# Designing a nanobody against ICEBs1 excisionase

Our target is the ICEBs1 excisionase from Eubacteriales: MTGFIRAKEVCELLQCSSAMAYRIIARLNKELESKGYITISGRISKDYLCERMGIKNEQQRGTDSDDQTRHEAD

Our starting binder is this nanobody: QVQLVESGGGLVQAGDSLRLSCAASGLTSDGFVMGWFRQAPGREREFVASIFLGSSTTYGTDSVKGRFAISRDNAKNTMYLQMNSLKPEDTAVYYCAALDLLAPSGIYDYWGQGTQVTVSS

The two are predicted to dock like this:
């Protein structure tokens, strides 16, 4: 899953608890679904999370396939 | 209601340091990210640095790496941007912003009014 990350990686990125990571993943996926995007339960597009935070995803150039940055709300 | 107020901008010389403050009110959870953005004349607004309030983990853009540091006062809802070794290219309006990663659908983005930083010579 080069474009999607799970709670463990969200914990590493945000240095938060697993409970917080799952809440954040669920929240961001609900936002994407409300915009018509297809999401994967329990995972979040790293590009989207970084975009919402205003930071650069350092590995996005080597990442493809499950590119949720294409977003369904478009 | 989340409200953000920046302070600490001003006119300084190249090589000087400056500390920006962002006082926040209305933060309802540890799920907020607070950040600094800047916009120079004729350029797009760009990300500078941010901090996740739940863990105090920080993030920063490469162009200010090693010179700027973001931090927070754990006892207050105040975020700081310490800017060292300032260069004329750091001249911009600096904006404080906040994002709630735990908000329901229809997320709000909150922005301050901006504080001018001018680096001469």
């Amino acid at each position: 899953m080069t474009g999607f990350i799970r709670a463990k990686e969200v914990c590493e990125l945000l240095q938060c608890s697993s409970a917080m990571a799952y809440r954040i993943i669920a929240r961001l996926n609900k936002e994407l679904e409300s915009k018509g995007y297809i999401t994967i339960s329990g995972r979040i597009s790293k590009d989207y999370l970084c975009e919402r935070m205003g930071i650069k995803n350092e590995q996005q150039r080597g990442t493809d396939s499950d590119d949720q940055t294409r977003h369904e709300a478009d | 209601q989340v409200q953000l107020v920046e302070s600490g901008g001003g006119l300084v010389q190249a090589g000087d340091s400056l500390r920006l403050s962002c006082a926040a009110s209305g933060l309802t959870s540890d799920g907020f990210v607070m950040g600094w953005f800047r916009q120079a004349p004729g350029r797009e607004r760009e990300f500078v640095a941010s901090i996740f309030l739940g863990s105090s983990t920080t993030y920063g853009t490469d162009s200010v790496k090693g010179r700027f540091a973001i931090s927070r006062d754990n006892a207050k809802n105040t975020m700081y941007l310490q800017m060292n070794s300032l260069k004329p290219e750091d001249t911009a309006v600096y904006y404080c912003a906040a994002l709630d990663l735990l908000a329901p659908s229809g997320i709000y983005d909150y922005w301050g009014q901006g504080t001018q930083v001018t680096v001469s010579s």

The site combines the target's hydrophobic Leu13, Leu14, Met20, Ile24, Met53 and Ile55 with charged residues such as Arg27 and Arg52. The binder's CDR2 loop sits by target residues 13 to 15, its framework rests on Gly54 and Ile55, and its CDR3 loop reaches from Met20 across to Arg52. Numbering is sequential along each chain, with no antibody scheme.

Every structure and outcome here is computed by a prediction model, not measured, and real binding may differ. We compare each mutant with the baseline, the best design so far, and replacements are always in the binder.

1. We begin with tyrosine 59 to aspartate and proline 104 to alanine, and the mutant ranks worse. In the baseline, Tyr59 of CDR2 lies against target Leu13, Met53 and Ile55 and hydrogen-bonds to the Leu13 backbone, while Pro104 only grazes target Arg27. The mutant cannot be placed reliably. A charge probably suits that greasy patch poorly, though we cannot separate the two replacements.

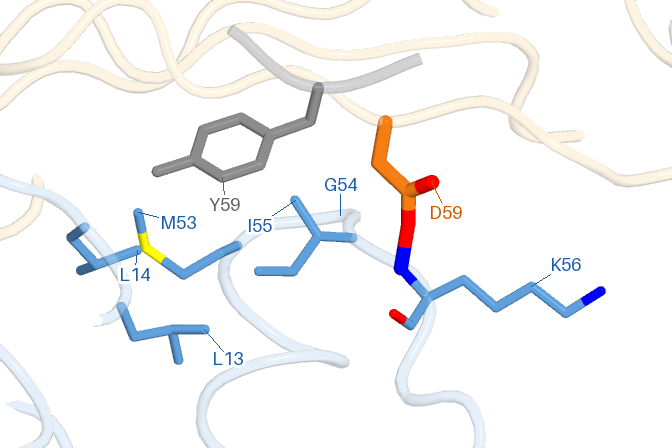
Tyrosine 59 to aspartate beside target Leu13, Met53 and Ile55, with the old side chain gray, the new one orange and target residues blue. Dashes in these pictures mark polar contacts in a single prediction; only those that persist from model to model count as bonds in the text.

2. Tyrosine 59 to tryptophan with isoleucine 107 to proline leaves predicted binding about the same. The larger ring gives up the hydrogen bond but adds target Leu14 to its contacts, perhaps an even trade. In CDR3, Pro107 loses isoleucine's faint contact with target Arg27 and Arg52. We keep the starting design.

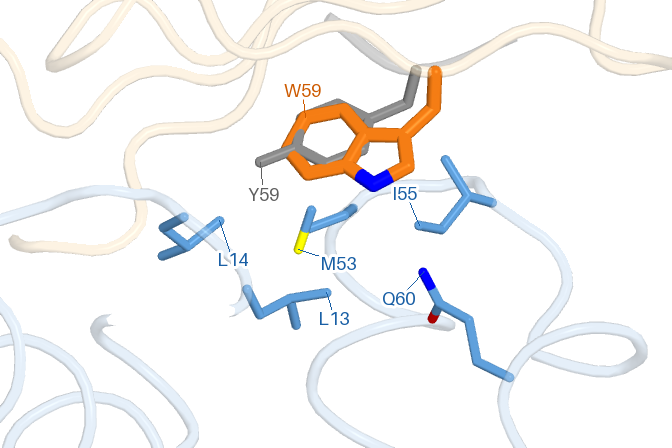
Tyrosine 59 to tryptophan among target Leu13, Leu14, Met53 and Ile55.

3. Now take threonine 57 to valine, tyrosine 59 to tryptophan, leucine 102 to isoleucine and isoleucine 107 to proline. Together they are predicted to strengthen binding greatly, and all four enter the baseline. Val57 stays against target Gln15, Trp59 covers target Met53 and Ile55, and Ile102 keeps target Met20 and Arg23 while leaving Ile24. Elsewhere in CDR3, the Pro104 backbone gains a hydrogen bond to target Lys30, and Tyr108 settles against target Arg27 and Glu31. Since the replacements at 59 and 107 are neutral as a pair, the gain seems to need Val57, Ile102 or both.

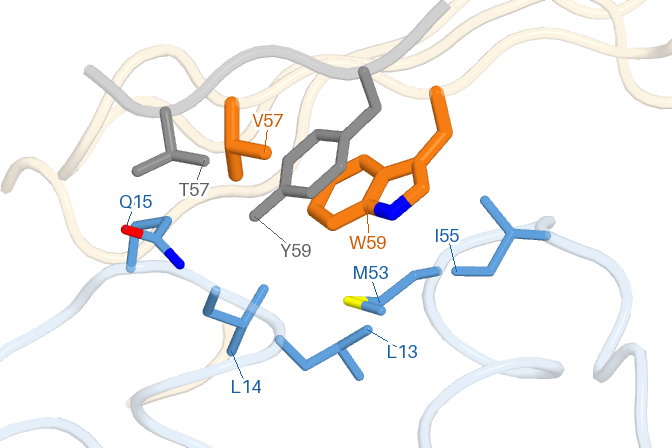
Tyrosine 59 to tryptophan and threonine 57 to valine, with target Gln15, Met53 and Ile55.

4. Aspartate 30 to glycine, tryptophan 59 to arginine, leucine 99 to valine and aspartate 109 to glutamate give a mutant that ranks far worse. Arg59 keeps target Met53 but trades Ile55 for Cys50. Val99 still meets target Arg52 and adds Ile55, Glu109 preserves the salt bridge to that arginine, and position 30 still skims target Met20. The binder shifts, and its Asp100 backbone loses a hydrogen bond to target Arg27. Putting a charge in place of the aromatic ring is one plausible cost.

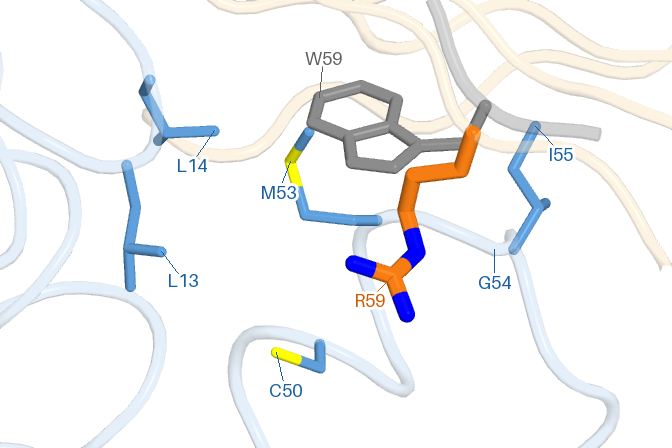
Tryptophan 59 to arginine near target Cys50, Met53 and Ile55.

5. Changing aspartate 30 to threonine and aspartate 100 to glutamate is predicted to weaken binding sharply. Position 30, in CDR1, remains at the fringe of target Met20. Glu100 loses the backbone hydrogen bond to target Arg27 and merely brushes Arg52 as the binder moves. Its charge is unchanged, so the extra length may be disturbing the loop.

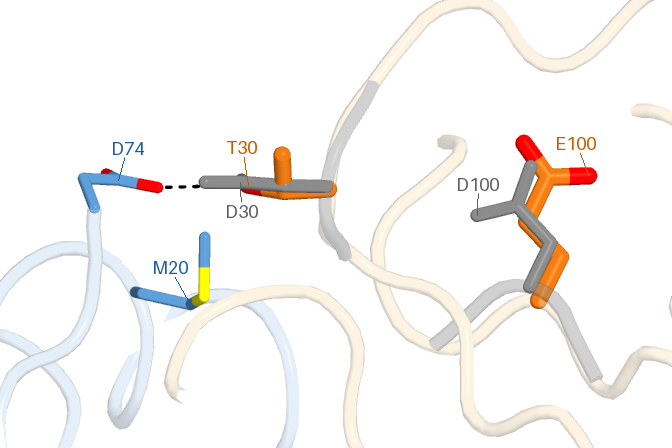
Aspartate 100 to glutamate and aspartate 30 to threonine, with target Met20 and Asp74 and the old binder laid onto the new pose.

6. Next we return tryptophan 59 to tyrosine and isoleucine 102 to leucine, and the mutant ranks far worse. The baseline residues cover separate target patches, Met53 with Ile55 and Met20 with Arg23, and the mutant yields no dependable complex to compare. Val57 and Pro107 apparently cannot sustain the earlier gain without Trp59, Ile102 or both.

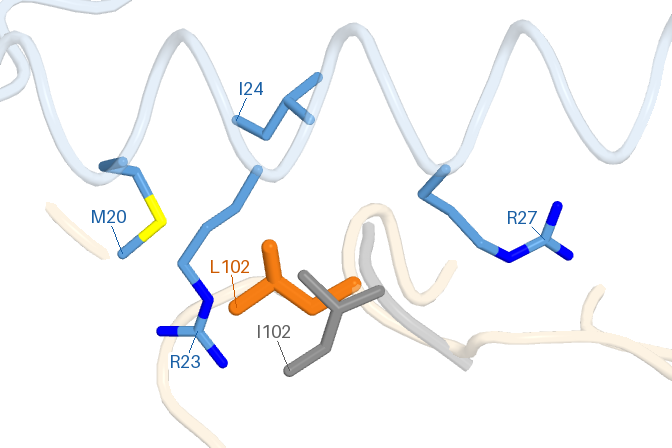
Isoleucine 102 to leucine beside target Met20, Arg23, Ile24 and Arg27.

7. With leucine 101 to isoleucine and tyrosine 108 to phenylalanine, predicted binding weakens. Ile101 keeps target Ile24 but exchanges Leu28 for Met53, while Phe108 lies on target Arg27 and Glu31 just as tyrosine does. The altered branching or the missing hydroxyl could matter, but these similar contacts do not tell us which.

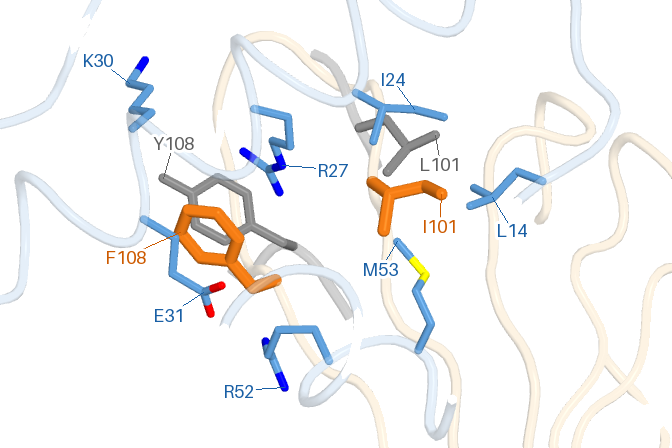
Leucine 101 to isoleucine and tyrosine 108 to phenylalanine, with target Ile24, Arg27, Glu31 and Met53.

8. Valine 57 to leucine plus leucine 101 to glutamate ranks far worse. In the baseline, Val57 touches target Gln15, and Leu101 nestles against target Ile24 and Leu28. The mutant's placement is uncertain, so we can only infer that burying a carboxylate there is costly, or that leucine fits poorly at 57.

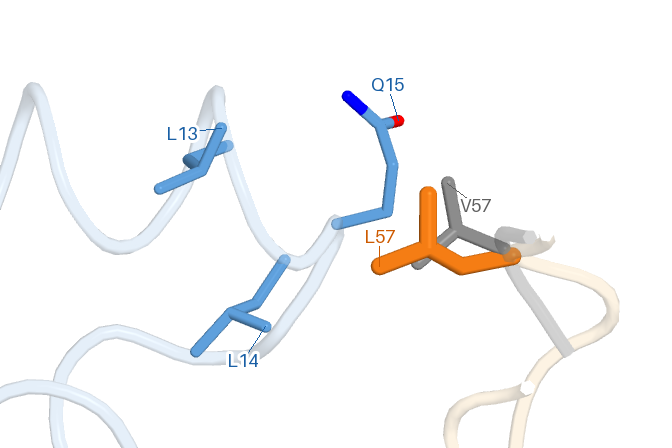
Valine 57 to leucine near target Leu13, Leu14 and Gln15, with the mutant laid onto the earlier pose.

9. Valine 57 to glycine and tryptophan 59 to proline are predicted to weaken binding severely. They remove the CDR2 side chains that meet target Gln15, Met53 and Ile55, and no trustworthy arrangement emerges. Beyond the lost hydrophobic surface, flexible glycine and rigid proline may distort the backbone.

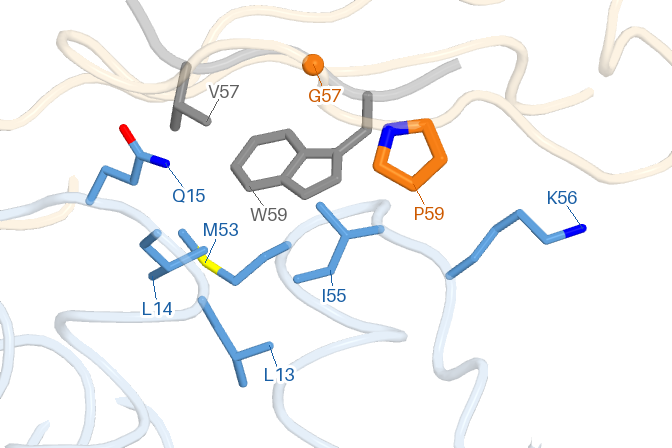
Tryptophan 59 to proline and valine 57 to glycine, with target Gln15, Met53 and Ile55.

10. When we change aspartate 30 to asparagine and aspartate 109 to methionine, the mutant ranks worse. Asn30 stays marginal at target Met20, but Met109 forfeits the salt bridge to target Arg52 and finds no steady partner. The binder shifts, losing Ala103's hydrogen bond to target Arg27 and Tyr108's contact with target Glu31. The missing charge pair is the likelier cause.

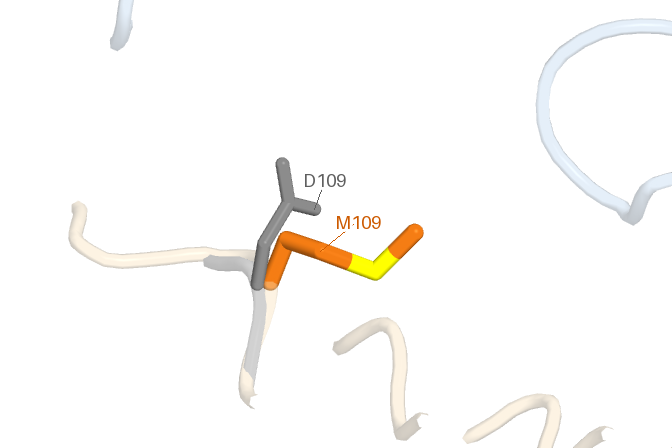
Aspartate 109 to methionine, with the old binder laid onto the new pose and no target residue close enough to draw.

11. This mutant combines tryptophan 59 to tyrosine, isoleucine 102 to leucine, alanine 103 to glycine and serine 105 to aspartate, and it ranks far worse. Tyr59 regains its hydrogen bond to target Leu13, and Leu102 regains target Ile24. Gly103 keeps the backbone bond to target Arg27, which Asp105 now brushes. Yet the binder moves, and its Tyr108 leaves target Arg27 and Glu31. As in mutant 6, reverting 59 and 102 together accompanies a large loss, so restored contacts need not mean a better fit.

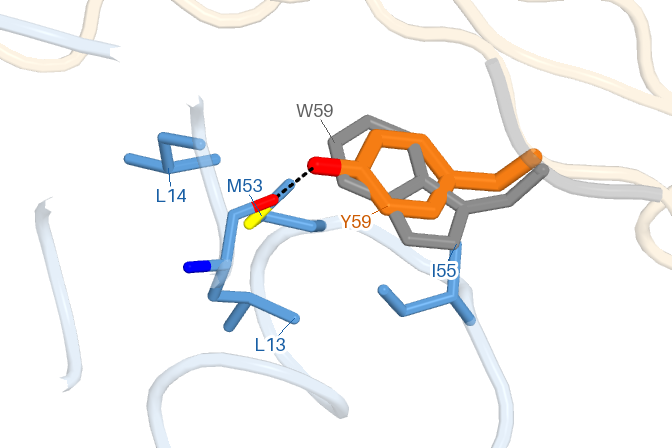
Tryptophan 59 to tyrosine among target Leu13, Leu14, Met53 and Ile55.

12. Leucine 99 to threonine with tyrosine 108 to lysine is predicted to strengthen binding, and both join the baseline. Leu99's packing against target Arg52 and Tyr108's against target Arg27 and Glu31 give way to glancing contacts with Arg52. But the binder resettles: its Phe52 gains target Cys16 and Ile24, and its Leu101 gains target Met53, although Asp100 loses its bond to target Arg27. The benefit may therefore come indirectly, through hydrophobic packing elsewhere.

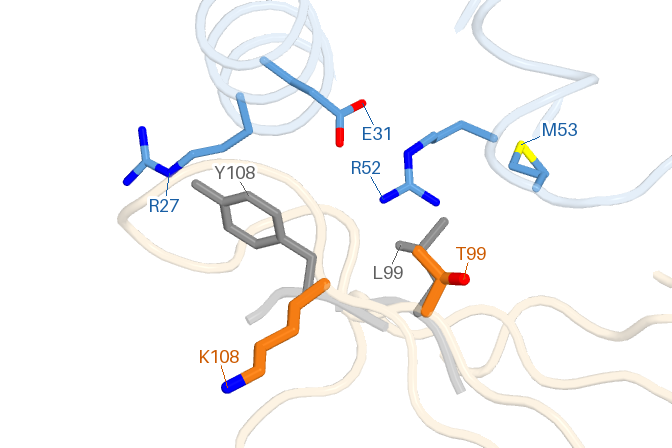
Tyrosine 108 to lysine and leucine 99 to threonine, with target Arg27, Glu31, Arg52 and Met53.

13. Aspartate 30 to glutamate with proline 107 to aspartate ranks far worse. In the current baseline, Pro107 rests on target Arg27, Leu28 and Glu31, and its backbone hydrogen-bonds to Arg52. Asp107 loses all of this and only grazes target Asn57, while Glu30 stays peripheral at target Met20. The binder shifts, gaining some framework contacts and losing others. Proline's compact, rigid ring probably matters both for packing and for loop shape.

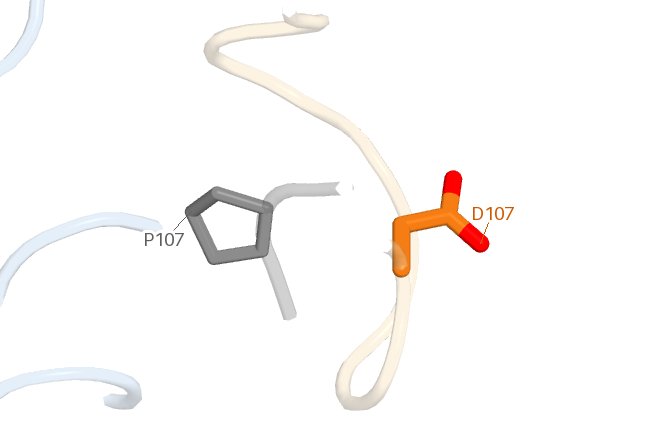
Proline 107 to aspartate, with the old binder laid onto the new pose and no target residue near enough to show.

14. For threonine 99 to tyrosine and alanine 103 to aspartate, the prediction is much weaker binding. Locally little changes: position 99 still skims target Arg52, and position 103 keeps its backbone bond to target Arg27. The harm may lie in the accompanying shift, which separates binder Phe52 from target Ile24 and binder Leu101 from target Met53, and breaks a bond from the Ile102 backbone to target Arg27.

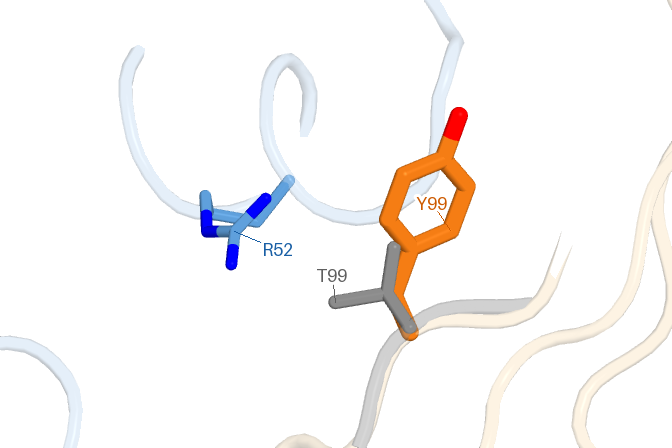
Threonine 99 to tyrosine beside target Arg52, with the old binder laid onto the new pose.

15. A mutant carrying aspartate 30 to glutamate and phenylalanine 52 to glycine ranks far worse. Asp30 hardly reaches target Met20, whereas Phe52 of CDR2 spans target Leu14, Cys16 and Ile24. No reliable complex is predicted. Removing the ring probably leaves a hydrophobic gap, though Glu30, also present in mutant 13, may contribute.

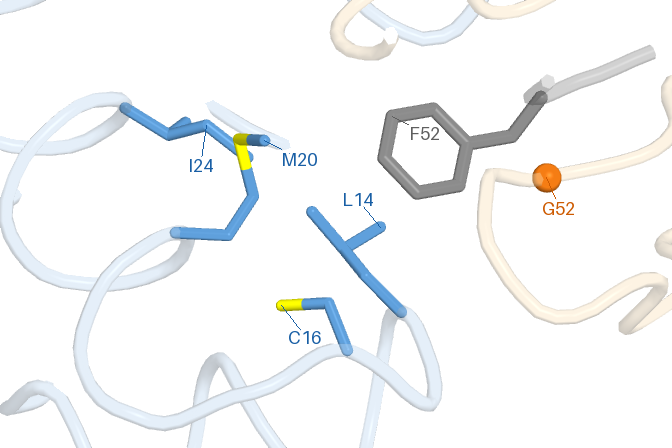
Phenylalanine 52 to glycine among target Leu14, Cys16, Met20 and Ile24.

16. Leucine 101 to tyrosine with serine 105 to aspartate ranks better, and we keep both. Where leucine touches target Ile24 and Met53, Tyr101 lies against Leu28, Arg52 and Met53 and hydrogen-bonds to the Arg52 backbone. Asp105 turns a faint contact with target Lys30 into a salt bridge. As the binder shifts, its framework loses some packing, but its Asp62 pairs with target Lys56. Either replacement could supply the gain, since each finds a complementary partner.

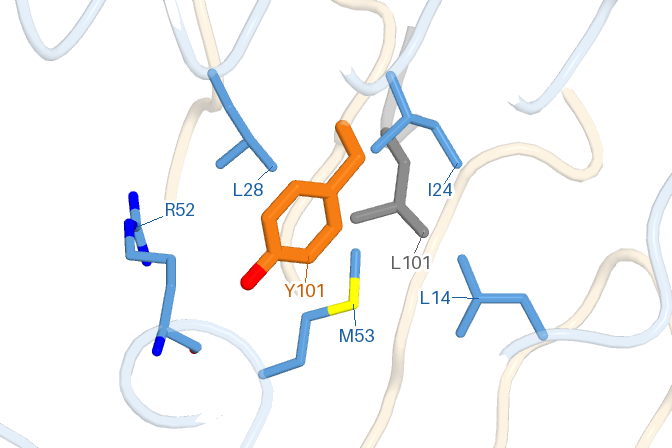
Leucine 101 to tyrosine among target Ile24, Leu28, Arg52 and Met53.

Mutant 16 is our best design. It carries the replacements from mutants 3, 12 and 16, ranks far better than the start, and has a confidently predicted interface.

Here is its sequence: QVQLVESGGGLVQAGDSLRLSCAASGLTSDGFVMGWFRQAPGREREFVASIFLGSSVTWGTDSVKGRFAISRDNAKNTMYLQMNSLKPEDTAVYYCAATDYIAPDGPKDYWGQGTQVTVSS

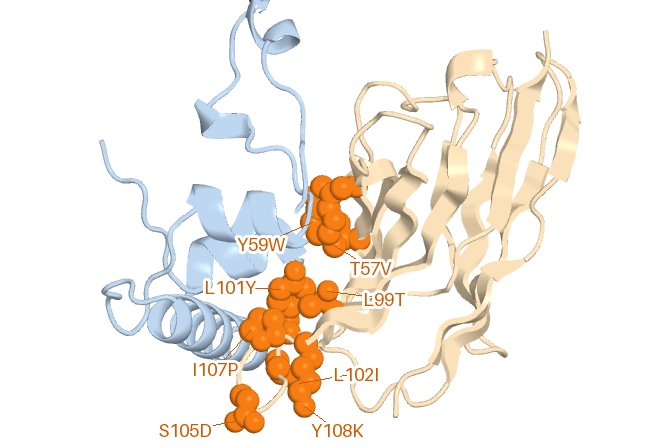
The final complex, with the target pale blue, the binder pale orange and side chains that differ from the start as orange spheres.

So what does this target want? In CDR2, the predictions favor hydrophobic coverage: Phe52 on target Leu14, Cys16 and Ile24, Trp59 on target Leu14 and Ile55, and a compact Val57 by target Gln15. Binder Ser55 adds a hydrogen bond to the target's Leu14 backbone.

In CDR3, they favor Tyr101, which can both pack and hydrogen-bond at target Arg52, a branched Ile102 on target Met20 and Arg23, and Pro107 against target Arg27, Leu28 and Glu31. The loop's backbone bonds to target Arg27 and Lys30, and Thr99 with Lys108 seems to help indirectly. Binder aspartates 62, 105 and 109 meet target Lys56, Lys30 and Arg52, respectively.

The predictions argue against charges at binder positions 59, 101 and 107, stripping the CDR2 rings, and removing the acid at 109. Because every mutant combines replacements, these preferences are best supported in the combinations we have seen.